# Side-chain replacements in a minibinder against nucleoside 2-deoxyribosyltransferase

The site on *Variovorax guangxiensis* nucleoside 2-deoxyribosyltransferase poses a mixed chemical problem. A helix presents small alanines between charged residues, and a nearby acidic loop offers a phenylalanine and exposed backbone. A binder must cover the nonpolar surface while compensating the polar groups it shields from water.

Target sequence: MPTRPRVYLAGPDVFRPDAEQHFAMLAAVCERHGLEALSPFDGEVDATSAQAIYDANMAKLRAADGVVANLAPFRGEEPDSGTVFEVGVAAARGVPVVGYGAQKLAPGLAGAVTLAESAEEAIRVMAGVLKQRP

Starting binder, 91 residues: HKKRRTFEFRFEHENPDGTTDEFVLTATADPDTKTAEAELRNLTTGERLPIEFFVVIFDEDDGDDLYFFYMRTTLPSGRTLRRKFVRYVPR

A model of the two together, with the target as the first chain:
Amino acid sequence: MPTRPRVYLAGPDVFRPDAEQHFAMLAAVCERHGLEALSPFDGEVDATSAQAIYDANMAKLRAADGVVANLAPFRGEEPDSGTVFEVGVAAARGVPVVGYGAQKLAPGLAGAVTLAESAEEAIRVMAGVLKQRP
Amino acid sequence: HKKRRTFEFRFEHENPDGTTDEFVLTATADPDTKTAEAELRNLTTGERLPIEFFVVIFDEDDGDDLYFFYMRTTLPSGRTLRRKFVRYVPR
């Protein structure tokens, strides 16, 4: 049996007071659509170092077959800059990106993502994209 | 209607000194109340560890239901350990 595709969940949702529960819910949605979710709340990390957190997130992003990104405005009218950075990394590596939470994006970012109306729709779209890969 | 179920999830964790411990997470889930209780034990040492965060997501469907489990603990070494598990439950 081929392994389940893995999807990195990017977004400012890490700053929510209920972040762990929120990512668990998104991960369950991924599982329903045949995807394994990777998020900041996976694995084992020494949380005393910003470098260790960055390295762990990059390892997950590198392992992912796709990225689902919350691109909702954060601290103003623009998406979270950390999330945009991760989208940029995925796009440069040829990894498909589906975003949600935004209706309009700056041209550079818009060229890197497919937009969906919700997190669940983004996950469903991603599942379809990844099922067609050889 | 739907019955409470108990699940066991066994997993291994490599310690900093290279030794390996085996853990079991035992979770009793109640789909009617959407609640669950859990216990984490280190089978290698016999120690019960505290669970700092535990959530179960019940994704119910006309087919098999999906139960998603997420748990976070802090090991005696001070490291944070996070695990997720999935079970499909027949209707």

All structures and outcomes here come from computational prediction, not measurement. Each mutant is compared with the working design, the best so far, and replacements are always in the binder.

## Asparagine in place of Glu60, aspartate in place of Leu81, phenylalanine in place of Lys84

This mutant is predicted to be strongly deleterious. No reliable binding orientation emerges. Lys84, on strand 7, originally forms a salt bridge with target Asp42 and a hydrogen bond to the target's Ala37 backbone, whereas Glu60 and Leu81 only graze the target. Phenylalanine can make neither bond, a plausible but unisolated cause.

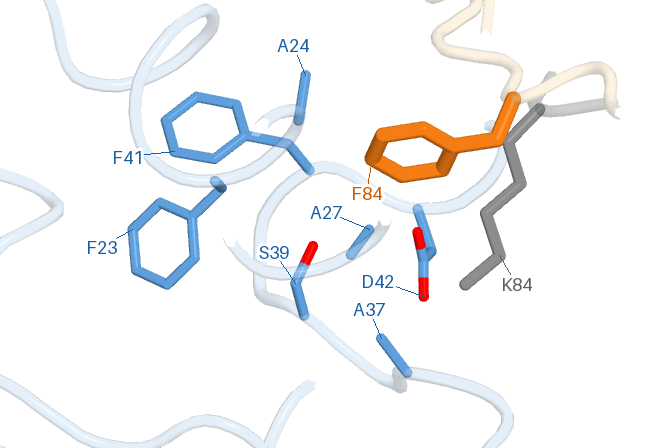
Phenylalanine (orange) in place of Lys84 (gray), with target residues in blue, including Ala37, Phe41 and Asp42. These views use one predicted model apiece and draw its polar contacts as dashes; the discussion ignores those that don't recur across predictions.

## Glutamate in place of Arg83

This charge reversal on strand 7 is expected to help, and the mutant becomes the working design. Neither side chain contacts the target steadily, and binder Val55 loses its packing on target Gln21, so the contacts do not explain the gain.

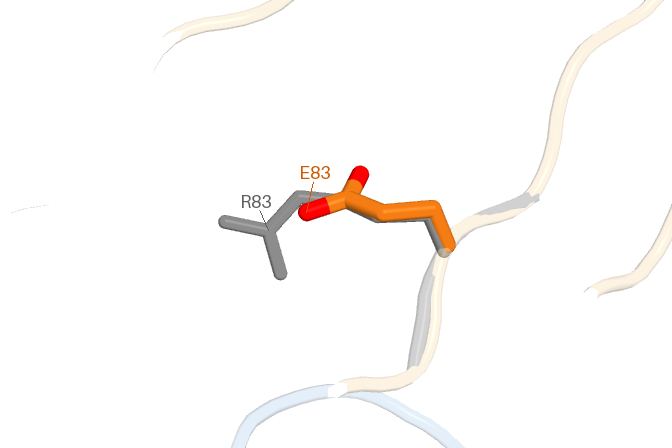
Glutamate in place of Arg83, with no target residue close enough to draw.

## Tyrosine in place of Phe23

Adding a hydroxyl on strand 2 is predicted to be neutral and is not retained. Neither ring has a lasting contact with the target.

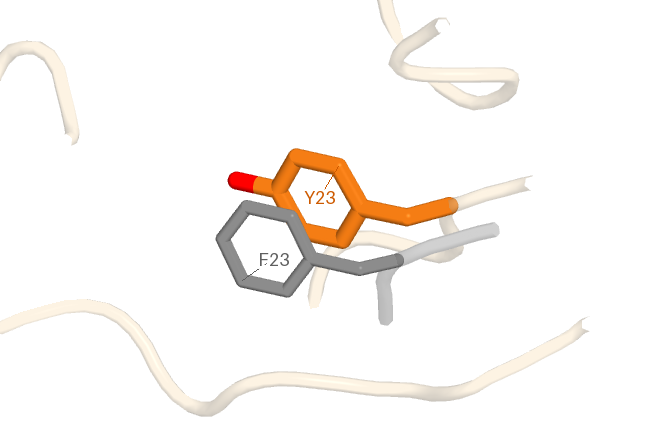
Tyrosine in place of binder Phe23, with no target residue in range.

## Asparagine in place of Asp64, phenylalanine in place of Leu66, methionine in place of Arg72

The combination is expected to be a much weaker binder. Phe66 covers target Glu31 and Arg32 as leucine does, but Asn64 loses the loop's backbone hydrogen bond to Arg32. On strand 6, uncharged Met72 cannot preserve arginine's salt bridge with target Glu20. Either polar loss could contribute.

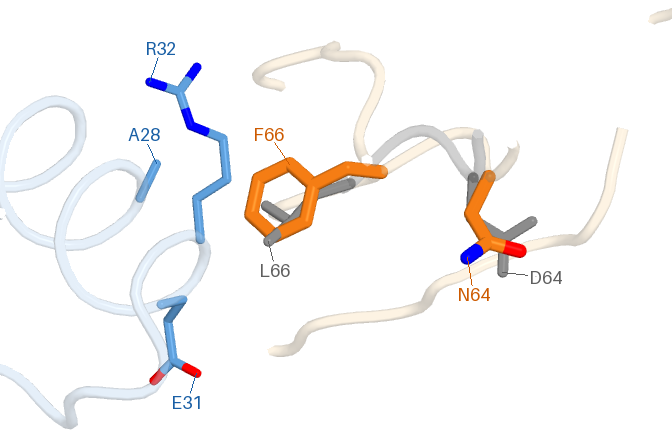
Phenylalanine in place of Leu66 and asparagine in place of Asp64, beside target Ala28, Glu31 and Arg32.

## Lysine in place of Arg41

The predicted effect is neutral, and the working design stands. This strand 3 position keeps its charge and engages the target with neither residue.

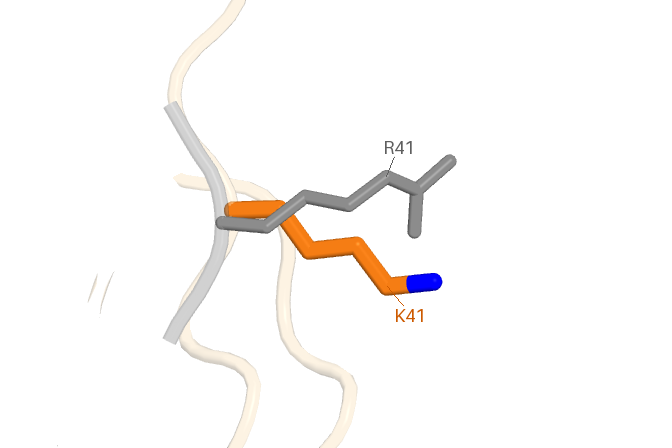
Lysine in place of binder Arg41, with no target residue nearby.

## Lysine in place of Arg72

This replacement is predicted to weaken binding sharply. Lysine retains both the packing and the salt bridge with target Glu20, while binder His13 loses contact with target Glu44. Charge alone appears insufficient here, and arginine's reach and broad guanidinium group may matter.

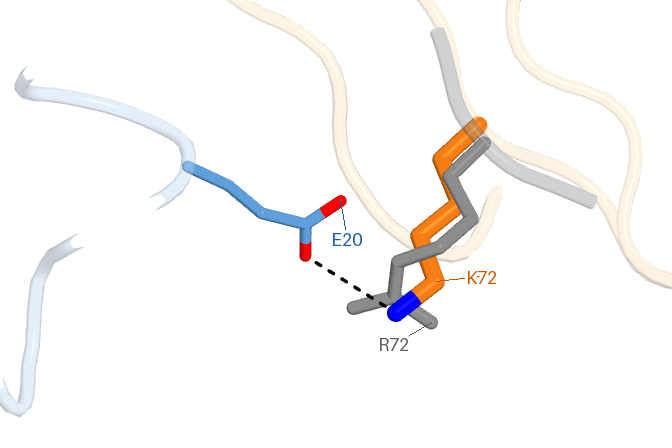
Lysine in place of Arg72, beside target Glu20.

## Tyrosine in place of Phe53

The added hydroxyl on strand 5 is computed to be unfavorable. Phenylalanine rests against target Glu20 and Gln21, but tyrosine keeps only Glu20. Binder Asp59, Asp61 and Asp64 also lose bonds to target Arg32, suggesting that the larger side chain disturbs how the sheet sits.

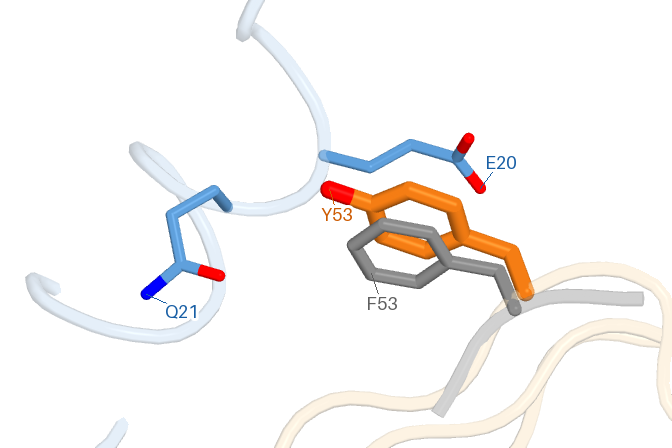
Tyrosine in place of Phe53, near target Glu20 and Gln21.

## Glutamate in place of His13

This strand 1 replacement is predicted to be neutral and is not carried forward. Histidine's hydrogen bond and packing with target Glu44 both disappear, so they seem dispensable.

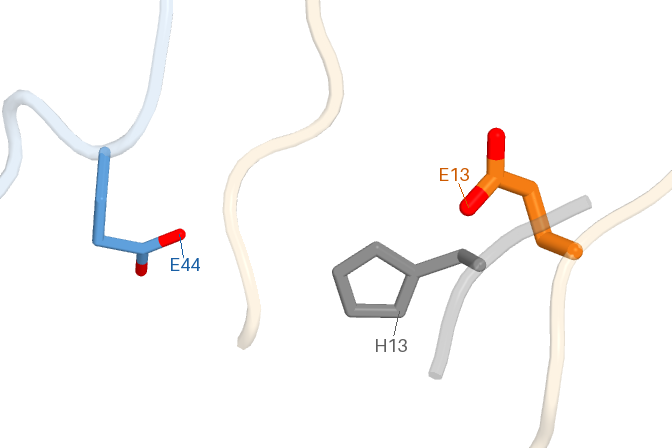
Glutamate in place of His13, with target Glu44.

## Valine in place of Ile57, glutamate in place of Asp64, phenylalanine in place of Tyr70

Together these replacements are expected to hurt considerably. On strand 5, the shorter Val57 keeps target Ala24 and Ala28 but no longer reaches Met25. Glu64 loses the backbone hydrogen bond to target Arg32. On strand 6, Phe70 gives up tyrosine's hydrogen bond to target Glu20 and moves from Glu20 and Phe41 to Ala24 and Ala27. The individual costs cannot be separated.

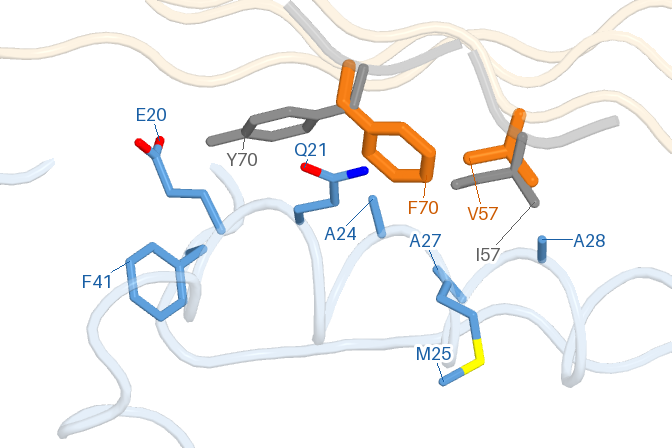
Valine in place of Ile57 and phenylalanine in place of Tyr70, with target residues including Glu20, Ala24, Met25 and Phe41.

## Methionine in place of Phe53, histidine in place of Phe68, glycine in place of Val86

This mutant is computed to be highly unfavorable. Its placement on the target is uncertain, leaving only the old contacts to interpret. Phe68, on strand 6, covers target Ala24, Ala27, Ala28 and Glu31; Val86 also meets Glu31, and Phe53 meets Glu20 and Gln21. The replacements may jointly remove too much nonpolar surface.

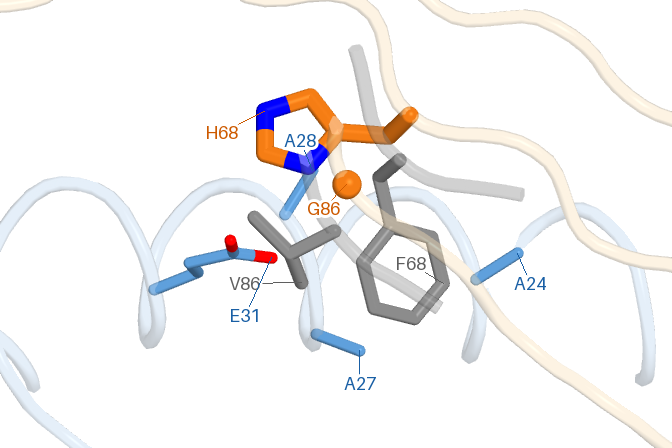
Histidine in place of Phe68 and glycine in place of Val86, near target Ala24, Ala27, Ala28 and Glu31.

## Methionine in place of Phe68

This single replacement is predicted to be severely deleterious. Again no dependable complex results. Because methionine is also hydrophobic, the target's shallow alanine patch probably needs the broad, rigid face of the ring.

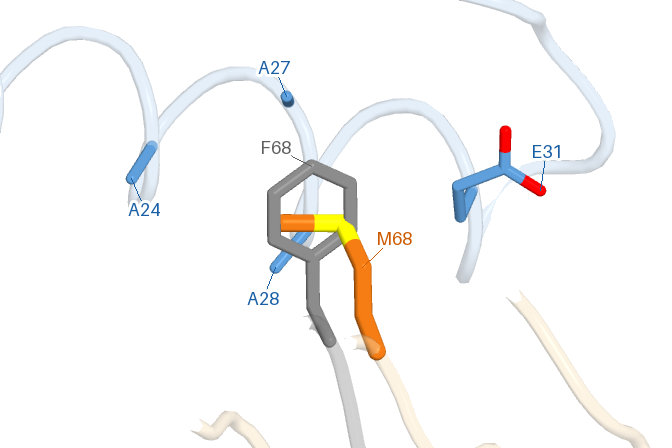
Methionine in place of Phe68, by target Ala24, Ala27, Ala28 and Glu31.

## Glutamate in place of Pro31, asparagine in place of Lys34, glutamine in place of Glu83

A much weaker binder is expected from this set. None of these positions, in a loop and on strands 3 and 7, holds a steady target contact before or after. The contacts leave the loss unexplained, although an effect on the binder's fold is possible.

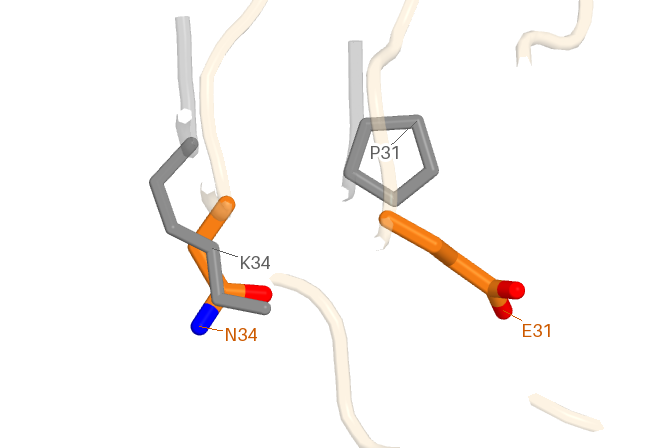
Glutamate in place of Pro31 and asparagine in place of Lys34, with no target residue in range.

## Glutamate in place of Ile57, glutamate in place of Asp61, isoleucine in place of Arg82

These replacements are predicted to weaken binding greatly. The binder shifts, and Glu57 keeps only target Ala28 from isoleucine's nonpolar patch. Glu61 loses aspartate's salt bridge with target Arg32. Ile82, on strand 7, still meets target Phe41 and adds contacts with Asp42 and Gly43, which evidently do not compensate.

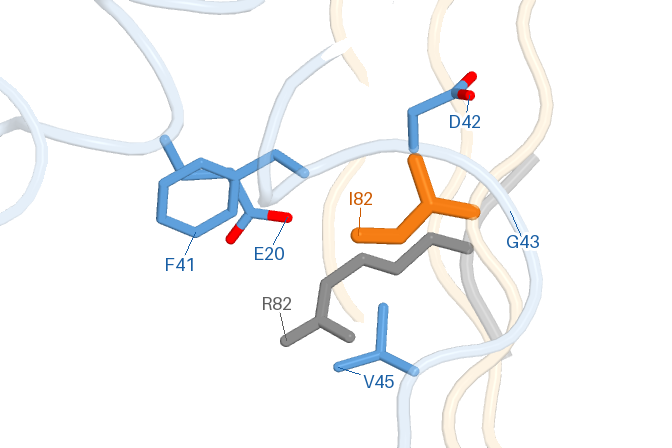
Isoleucine in place of Arg82, with target Glu20, Phe41, Asp42, Gly43 and Val45.

## Lysine in place of Ile57

Lysine here is computed to be very unfavorable. It touches target Met25 and Ala28 but loses Ala24, while binder Asp59 and Asp61 lose bonds to target Arg32. Consistent with the mutant containing Glu57, this nonpolar patch appears poorly suited to a charge.

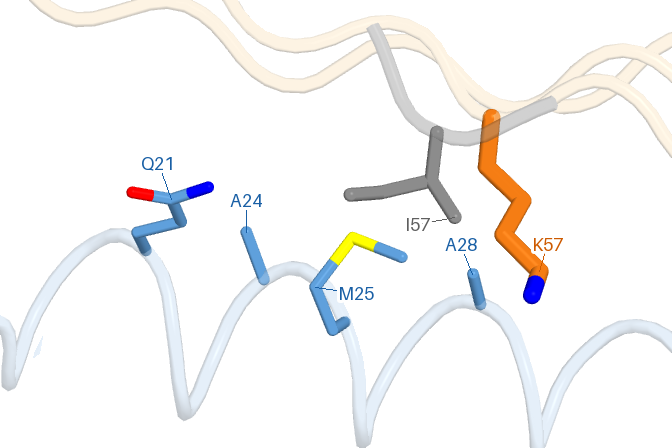
Lysine in place of Ile57, near target Gln21, Ala24, Met25 and Ala28.

## Leucine in place of Pro16, lysine in place of Glu47, threonine in place of Val86

This mutant is predicted to be beneficial and becomes the working design, with all three replacements joining Glu83. Positions 16 and 47, in a loop and on strand 4, have no steady target contact. Thr86 preserves valine's packing against target Glu31. Elsewhere, binder Val55, Leu75 and Arg79 gain packing on target Gln21, Glu44 and Val45, respectively, while bonds to Arg32 are lost. No single replacement can be credited.

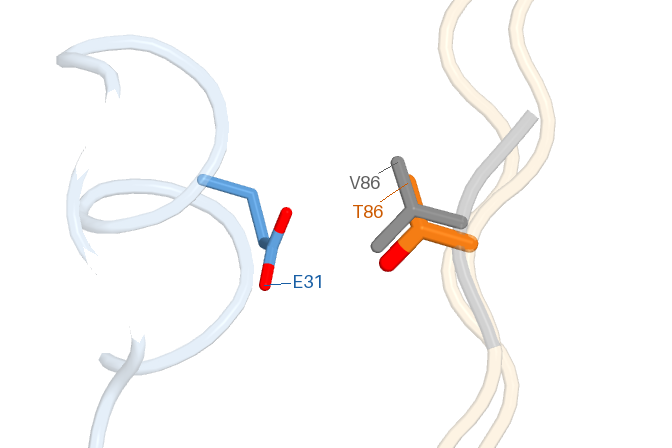
Threonine in place of Val86, beside target Glu31.

## Lysine in place of Arg82

The replacement is expected to hurt substantially. In the working design, Arg82 now hydrogen-bonds to the backbone of target Pro40, Asp42 and Gly43 and lies against Phe41 and Asp42, despite the like charge of target Lys60 nearby. Lysine retains only the Phe41 contact. The guanidinium group's array of hydrogen-bond donors probably suits this loop better than a lone amine.

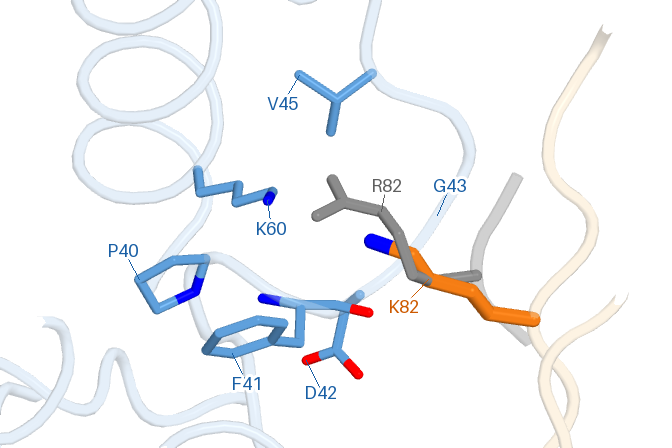
Lysine in place of Arg82, with target Pro40, Phe41, Asp42, Gly43, Val45 and Lys60.

## Valine in place of Phe53

This replacement is predicted to strengthen binding and enters the working design. Valine keeps target Glu20 and gives up Gln21, as tyrosine does, but here binder Asp59, Asp61 and Asp64 regain their bonds to target Arg32. A compact, strand-favoring side chain may let the sheet settle better along the helix.

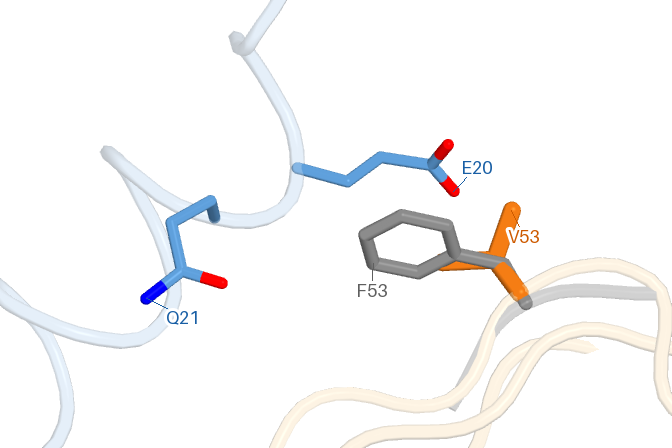
Valine in place of Phe53, near target Glu20 and Gln21.

## Phenylalanine in place of Tyr70

Removing the hydroxyl is computed to be unfavorable, so tyrosine stays. The ring still lies against target Glu20 and Phe41, but the hydrogen bond to Glu20 is gone, which is the likely cost.

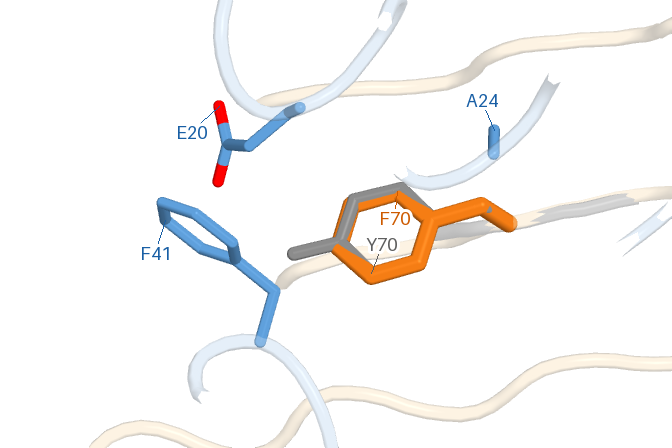
Phenylalanine in place of Tyr70, with target Glu20, Ala24 and Phe41.

## What the target wants from a binder

The best design carries Leu16, Lys47, Val53, Glu83 and Thr86. It is expected to be a much stronger binder than the starting design, and its interface is predicted with confidence.

Final sequence: HKKRRTFEFRFEHENLDGTTDEFVLTATADPDTKTAEAELRNLTTGKRLPIEVFVVIFDEDDGDDLYFFYMRTTLPSGRTLREKFTRYVPR

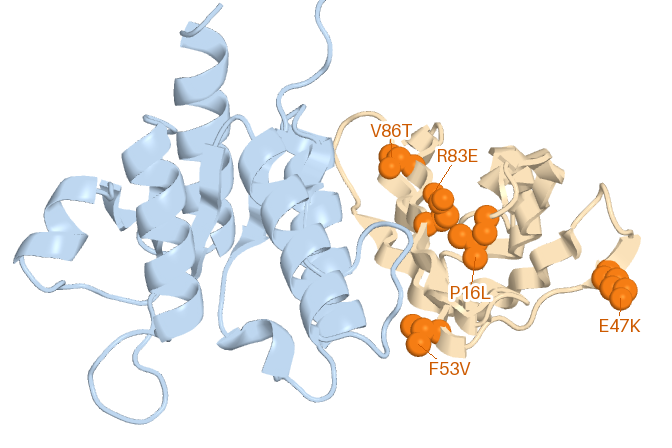
The final complex, with the target in pale blue, the binder in pale orange and the changed side chains as orange spheres.

The predictions favor a nonpolar center on the target's alanine-rich helix, with an aromatic ring at binder position 68, a branched hydrophobe at 57 and a compact valine at 53. Around it, they favor binder Tyr70 and Arg72 at target Glu20, and binder Arg82 against the backbone of the acidic loop. Binder Lys84 pairs with target Asp42, and binder Asp59, Asp61 and Asp64 engage target Arg32, but none of these is tested alone, and one improved mutant loses bonds to Arg32.

The predictions argue against a charge at binder position 57, methionine at 68, tyrosine at 53 and loss of the hydroxyl at 70. They also disfavor lysine at 72 or 82, where side-chain shape appears to matter as well as charge.